# Binding the strand edge of a Roadblock/LAMTOR2 protein

An arginine sits where a loop runs into an exposed β-strand on our target, a Roadblock/LAMTOR2 domain-containing protein from a Chloroflexota bacterium. Helices bearing leucines and methionines flank that strand. The binder is a 78-residue miniprotein.

Target: MIQRDRSQALDETLRRLGLVAEGVKTCVVLNDDGFPIAAYTASGSPERDDDPLNAAQVAAVAARLTGQAERTLGRLAQGDMGRLVLEGEHGTLLNCPAGDATLALVIEKGASMGHVMFAAQKAAAEIESILARG

Starting binder: SVDADVEPLFADLDPDRNDIIIRGKGSKVTVTLRLPDGSDLDRVFEGFLPAARRFFRAKEVRVIVINDGKTKTATIRR

This is the structural model for those sequences.
């Protein structure tokens, strides 16, 4: 019961994020080991010429970047990683901390980044709360 | 400028965390590390620069570290 409710709540949070944050194509929740535990893709047809990204590919990239950033900050004794943004010519990857988990988003070029980041911050807080239930 | 381009992305920052922004365009990468208040800008910049060099394979990597209105930059060319 509790495991089903938590998984359903994560899925609902990601769906809301995709609906309120125009331009979000894919979002993924990674646990503290870097494994994906929830995912959402906004379109029914994910294939575009210049957009590579199903949820597994997003999770793999997000986990790699998060791990390297955390290792680097740790070696520098600098403290916790906050947001990590990878802005390319065709879109943006955003990693947000959600407690010990990570919320990763793939965002289309031209999206309102301020609006997306605000929505992602709210979703990350919800994710942190959901995962603390357990 | 780079400062103008990244400022909106930092608008709602957690003051206790390190934010990282990576921008790629062609054969160039710009990596910006924004530090929380009270950080030692010089120490972090000196340590972050070689980490950025190892991680990014682009022909030109511009490294920017920002702390409380102060900025250090370097450019790595391959």
């Amino acid at each position: 019961m509790i495991q089903r409710d938590r998984s359903q709540a994560l899925d609902e949070t990601l769906r809301r994020l995709g609906l309120v944050a125009e331009g979000v194509k894919t979002c993924v929740v990674l646990n503290d080991d870097g494994f994906p535990i929830a995912a959402y893709t906004a379109s029914g047809s994910p294939e575009r010429d210049d957009d590579p990204l199903n949820a597994a590919q997003v999770a793999a990239v997000a986990a790699r970047l998060t791990g390297q950033a955390e290792r680097t900050l740790g070696r520098l004794a600098q403290g916790d990683m906050g947001r990590l943004v990878l802005e390319g010519e065709h879109g943006t990857l955003l990693n947000c901390p959600a407690g010990d988990a990570t919320l990763a988003l793939v965002i289309e070029k031209g999206a309102s980044m301020g609006h997306v980041m605000f929505a992602a911050q709210k979703a990350a807080a919800e994710i942190e709360s959901i995962l603390a239930r357990g | 400028s780079v400062d103008a381009d990244v400022e909106p992305l930092f608008a709602d920052l957690d003051p206790d965390r390190n934010d990282i922004i990576i921008r790629g365009k062609g054969s160039k990468v710009t990596v910006t590390l924004r530090l929380p208040d009270g950080s030692d800008l010089d120490r972090v910049f000196e340590g972050f620069l070689p980490a950025a060099r190892r991680f990014f394979r682009a022909k030109e990597v511009r490294v920017i570290v920002i702390n409380d209105g102060k900025t250090k930059t370097a450019t790595i060319r391959r």

All structures and binding outcomes here are computed, not measured.

The arginine is target R83. The binder's first strand pairs with the backbone of target R83, V85 and E87. Its first helix meets target M113 and M117, and its second lies against target L65, Q68, T72 and L76. Each variant is compared with the parent sequence, the best design up to that point, and substitutions always refer to the binder.

## D19A+R23H+R43Y

Binder D19 and R23 form salt bridges with target R83 and E87, respectively, while binder R43 hydrogen-bonds to target Q78 and the L76 backbone. The variant ranks far lower and has no reliable docked model. Stripping several charged partners at once may be too costly, though their effects cannot be separated.

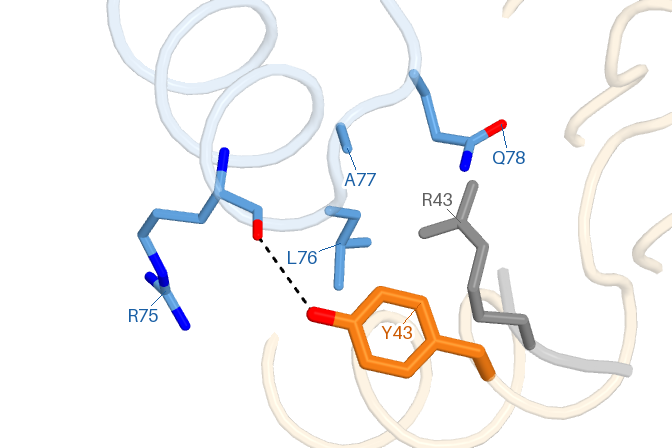
R43Y near target R75, L76, A77 and Q78, with the old side chain gray, the new one orange and target residues blue. Each close-up shows one of several predicted models, with close polar atoms joined by dashes; the text follows the consensus of the predictions, so the two can differ.

## R17T+I22K+G26A

Binder R17 lies along target D80–G82 and P97, I22 pairs with the target strand and touches L86, and the G26 backbone bonds to target E89. The calculation strongly disfavors this combination, leaving its placement uncertain. A lysine against a leucine is one plausible culprit, but either other substitution could contribute.

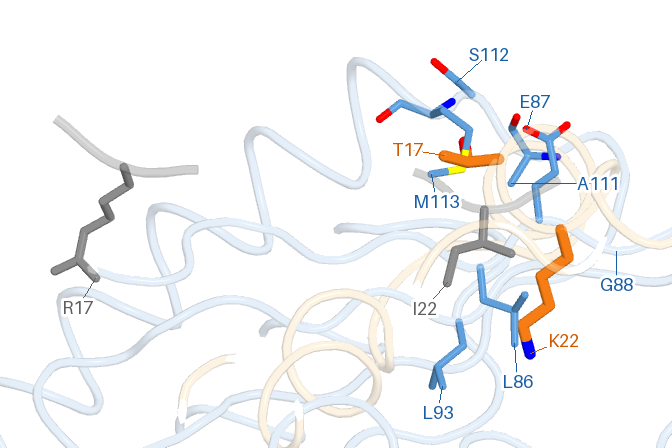
R17T+I22K overlaid on the parent's pose, near target L86, E87, G88, L93 and M113.

## L33S

Binder L33, on the second strand, only grazes target L73. Serine underperforms badly in silico, with no convincing complex. So light a contact hardly explains this; the leucine may also support the binder's own core.

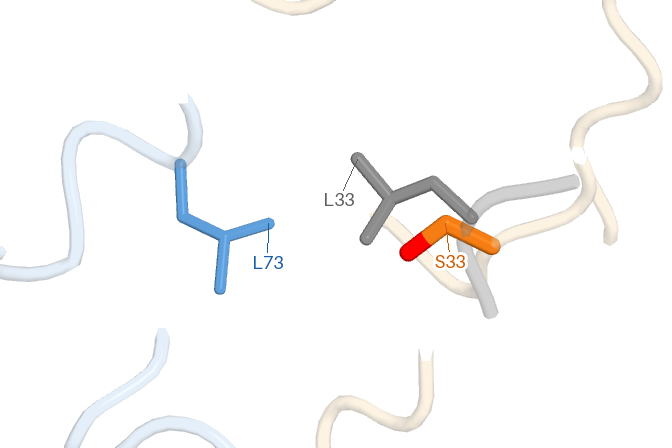
L33S beside target L73.

## L13A+D19P+I20M

Binder L13 brushes target R83, D19 makes the salt bridge to it, and I20 pairs with the target strand while touching L84. Together the substitutions are expected to reduce affinity sharply, and no dependable binding mode emerges. Proline lacks both a charge and a backbone NH, so D19P is a suspect, although it is not tested alone.

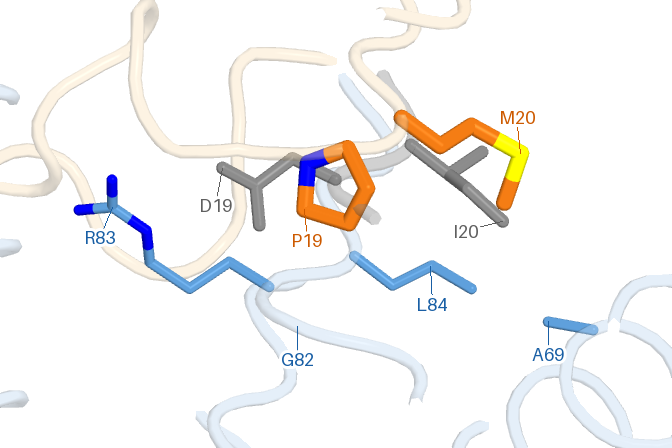
D19P+I20M overlaid on the parent's pose, with target A69, G82, R83 and L84.

## D19S

Besides its salt bridge, binder D19 rests against target R83 and hydrogen-bonds to its backbone. With serine here, the design ranks far lower and cannot be docked with confidence. In this sequence context, a neutral hydroxyl apparently cannot stand in for the carboxylate.

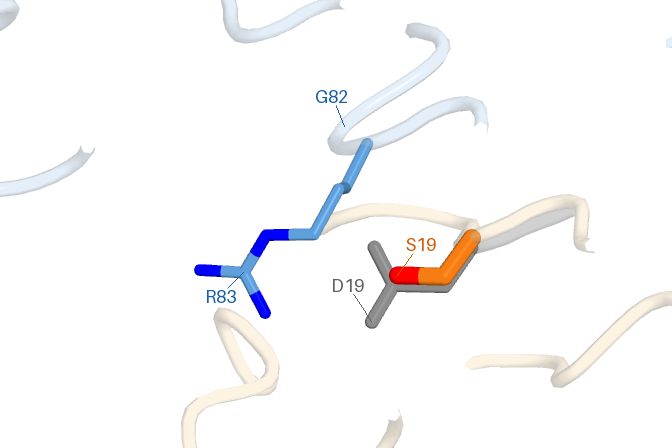
D19S next to target G82 and R83.

## T73S

Binder T73, on the fourth strand, has no persistent contact with the target. The substitution is favored by the calculation and enters the parent sequence. Serine makes no steady contact either, and binder R17 loses its bond to the target M81 backbone, so the contacts do not explain the gain.

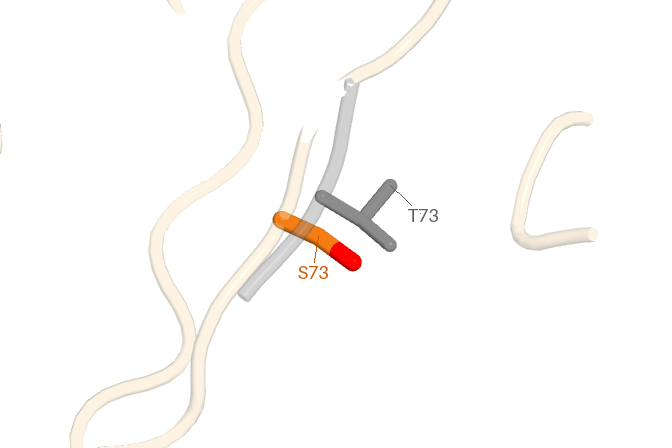
T73S, with no target residue close enough to draw.

## L13A

Binder L13 sits in the loop after the first helix, just within reach of target R83. Alanine is expected to enhance affinity and is carried forward with T73S.

A13 itself still only brushes R83, but new hydrogen bonds run from the binder L9 backbone to target R83, and from binder R17 and N18 to the backbones of target M81 and G79. Binder N18 gives up the target Q78 side chain, and I20 leaves target L84. Perhaps the smaller residue lets the loop settle differently.

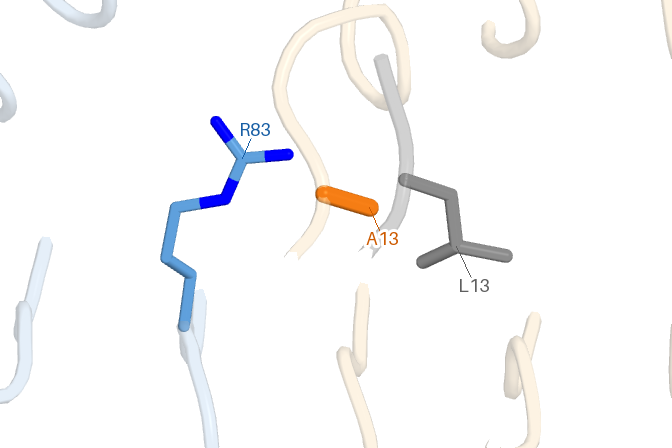
L13A beside target R83.

## R17Q+K25E+G26A

Binder R17 spans target D80–G82 and P97, while K25 skims target E89 and the G26 backbone bonds to it. This variant underperforms the parent in silico. Q17 retains only target G82, A26 loses its bond, and E25 puts an acid near target E89. Any of these could outweigh a new bond from the binder A11 backbone to target R83.

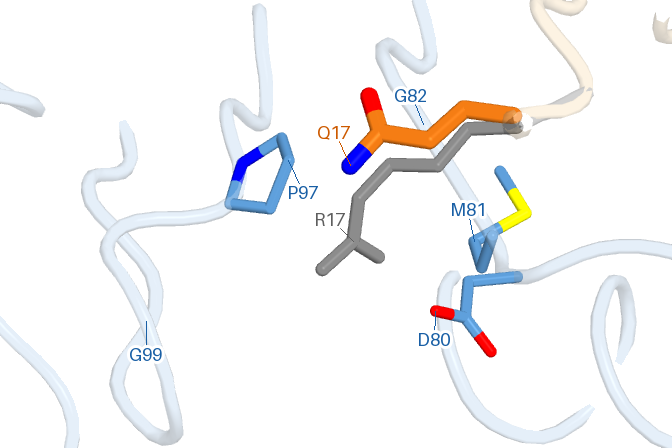
R17Q with target D80, M81, G82, P97 and G99.

## F10L+R17H+L35F

Binder F10 and L35 make marginal contact with target R83 and A77, respectively, and R17 covers the target loop around M81. The calculation disfavors the trio heavily and yields no trustworthy pose. Histidine lacks arginine's reach, but the hydrophobic swaps could equally disturb the binder's fold.

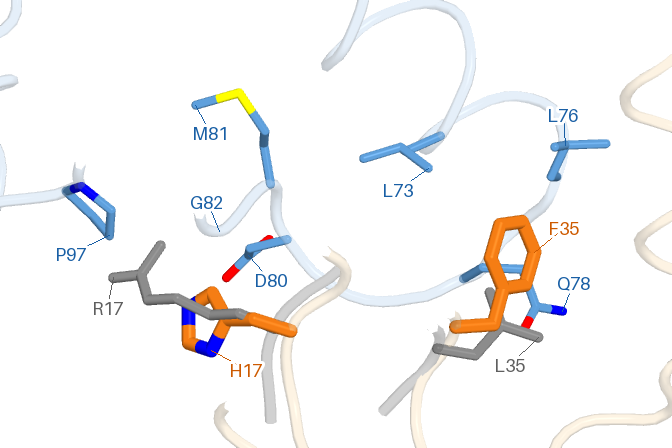
R17H+L35F among target L73, L76, Q78, D80, M81, G82 and P97.

## K25R

Binder K25 ends the first strand, at the fringe of target E89. Arginine ranks about level with it and is not adopted. The charge is preserved and the contact stays just as faint.

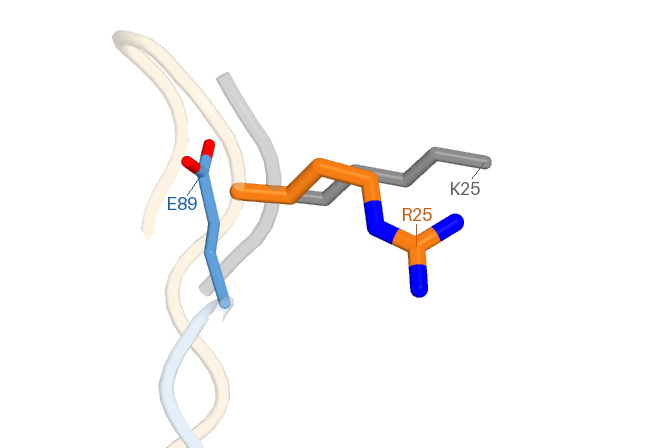
K25R near target E89.

## N18P

Binder N18 touches target L73 and hydrogen-bonds along the backbone of the target Q78–G82 loop. Proline is expected to reduce affinity. It touches target L73 and M81 and keeps the backbone bond to G82, but cannot donate the hydrogen bonds asparagine does. New contacts from binder L35, S39 and V44 to target Q78 seem not to compensate.

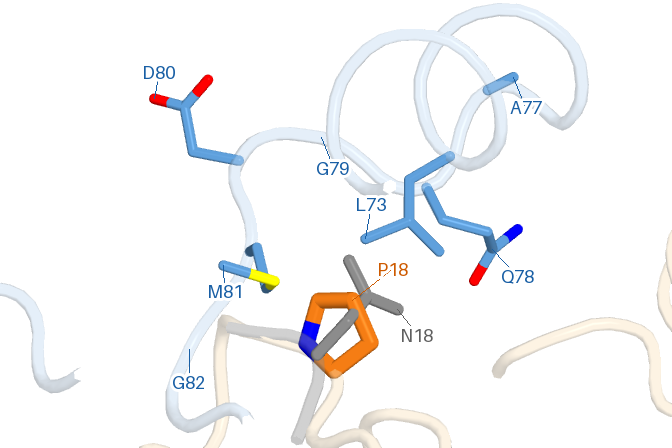
N18P against target L73 and the A77–G82 stretch.

## N18P+D19S+G24V

Binder N18 bonds to the target loop, D19 forms the salt bridge with target R83, and G24 pairs with the target E87 backbone. The combination outperforms the parent in silico, and all three substitutions are kept.

P18 lies against target L73 and D80. S19 loses the salt bridge but still touches target R83 and bonds to its backbone, and that arginine also gains contacts with binder A13 and the A11 backbone. V24 preserves the strand pairing.

N18P alone ranked lower, and D19S alone ranked far lower in an earlier parent, so context matters. Valine's preference for β-strands may help, but G24V is never isolated.

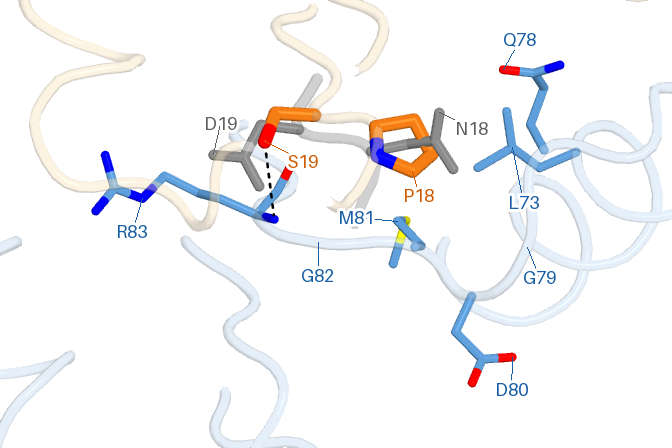
N18P+D19S with target L73 and Q78–R83.

## K25R with V24 alongside

In the updated parent, binder K25 still only skims target E89. The calculation shows no real preference for arginine, so lysine stays. R25 now forms a salt bridge with target E87, but binder R23 no longer rests against that glutamate, suggesting a trade with little net benefit.

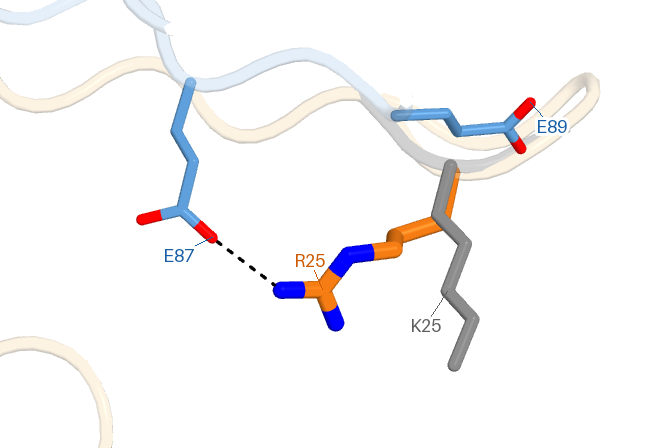
K25R with target E87 and E89.

## P8E

Binder P8, in the first helix, makes glancing contact with target M117. Predicted affinity is essentially unchanged, and the parent stands. E8 remains peripheral, while binder I20 regains target L84 and the binder D12 backbone loses its bond to target Q121.

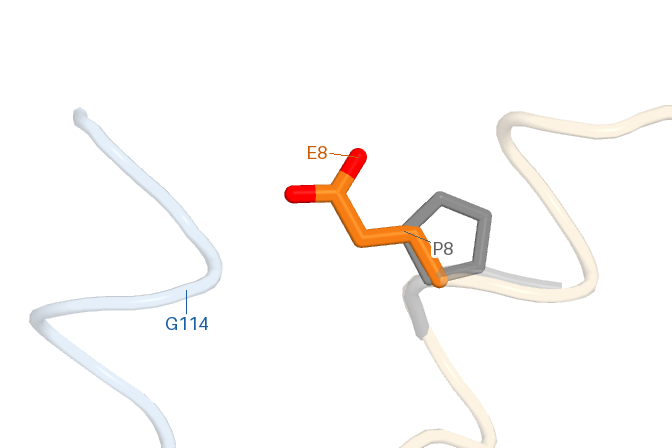
P8E near target G114.

## A51E

Binder A51, on the second helix, just reaches target T72. The variant performs about as well as the parent in silico and is set aside. E51 rests against target T72 and forms a salt bridge with R75. However, binder S19 loses its bond to target R83 and L33 loses its contact with target L73, which may cancel the benefit.

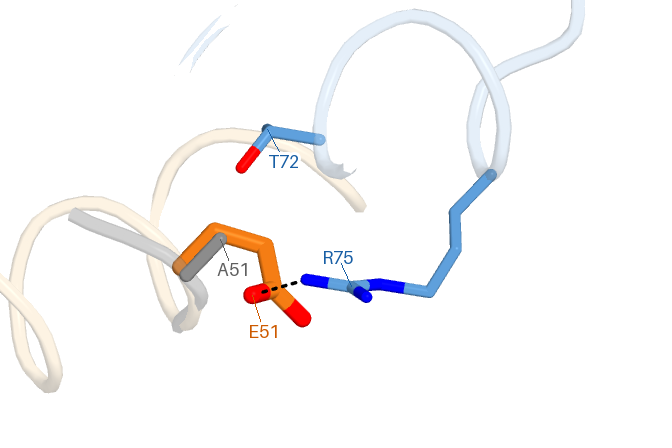
A51E facing target T72 and R75.

## P8I

Binder P8 again offers only its light touch on target M117. Isoleucine ranks lower. Its contact is just as marginal, so the interface gives no clear explanation. A β-branched hydrophobe may suit this part of the helix less well than proline or glutamate.

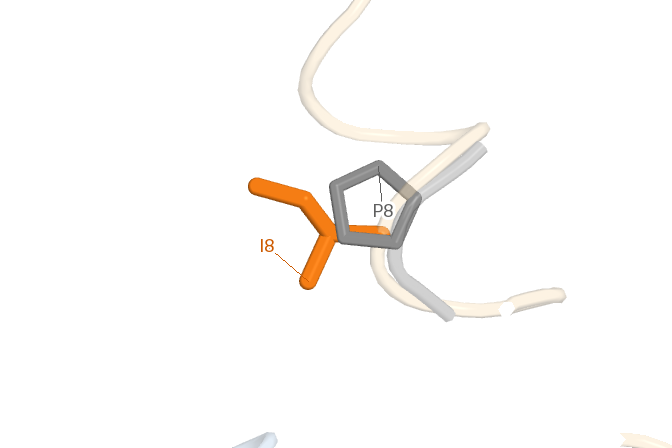
P8I, with no target residue near enough to show.

## I20F+K25Q+G47A

Binder I20 pairs with the backbone of target R83 and V85, while K25 and G47 graze target E89 and L76, respectively. These substitutions are expected to reduce affinity greatly.

F20 reaches target A69, L73, M81 and L84, yet binder L33 loses target L73, R23 loosens against target E87, and Q25 has no steady contact. The ring may crowd the interface, though it cannot be blamed alone.

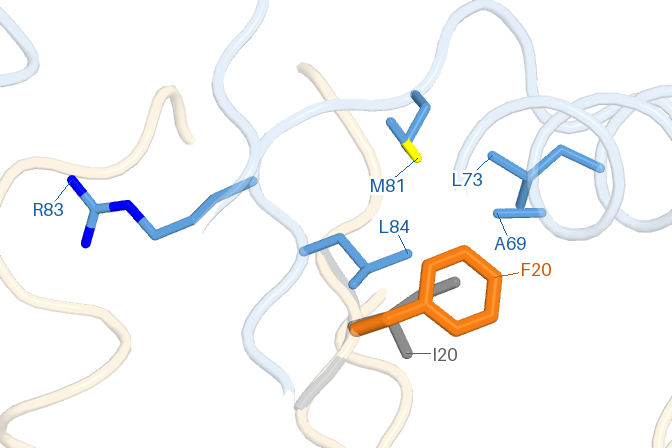
I20F among target A69, L73, M81, R83 and L84.

## P18A

Binder P18 sits against target L73 and D80 and bonds to the G82 backbone. Alanine is disfavored by the calculation. It restores a backbone bond to target D80, but binder A13 and S19 both lose their hold on target R83. With serine next door, proline's rigidity may help position the loop.

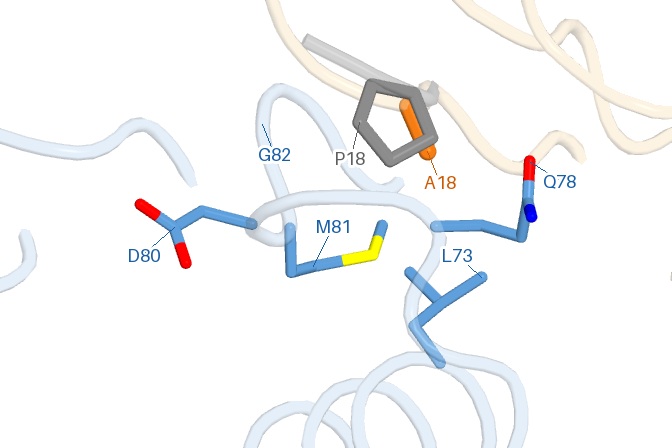
P18A with target L73, Q78, D80, M81 and G82.

## L9K

Binder L9 nestles against target M113 and M117, and its backbone bonds to target R83. The lysine variant ranks far lower. K9 merely brushes target G114, and although binder F10 picks up target M117, bonds from binder A11 and S19 to target R83 and from D12 to target Q121 disappear. A charge probably suits the methionine patch poorly and shifts the neighboring loop.

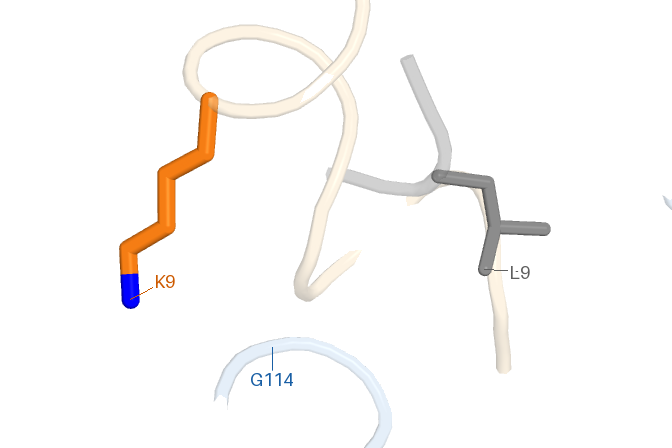
L9K near target G114, with the parent binder overlaid on the new pose.

## What the target wants

The best design carries L13A+N18P+D19S+G24V+T73S. It ranks far higher than the start and has a confidently predicted interface.

Final binder: SVDADVEPLFADADPDRPSIIIRVKGSKVTVTLRLPDGSDLDRVFEGFLPAARRFFRAKEVRVIVINDGKTKSATIRR

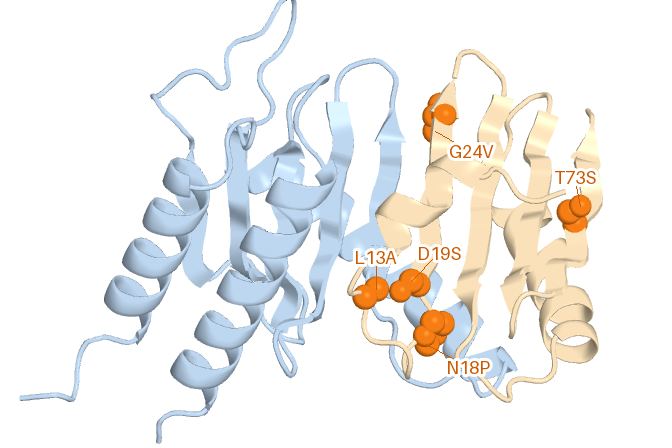
The final complex, with the target pale blue, the binder pale orange and the changed side chains as orange spheres.

The predictions favor a binder strand, positions 20–24, paired with target R83, V85 and E87, with hydrophobic I21 and I22 against target V85 and L86, and R23 opposite E87. They also favor leucine at binder position 9 for the target methionines and at 33 near target L73; lysine and serine, respectively, are very costly there. Binder F48 and F55 cover the target helix from L65 to L76, and L35, S39 and V44 meet target Q78, although none is varied alone.

Around target R83, the calculations prefer a small residue at binder position 13 and treat 18 and 19 as context-dependent: proline and serine are favored in combination with V24, but not singly in earlier parents. Keeping binder R17, I20 and G26 is prudent, since every variant replacing them ranks lower, always alongside other substitutions. Extra salt bridges from binder positions 25 and 51 bring no predicted gain, and the modelled effects argue against adding contacts at the expense of the existing ones.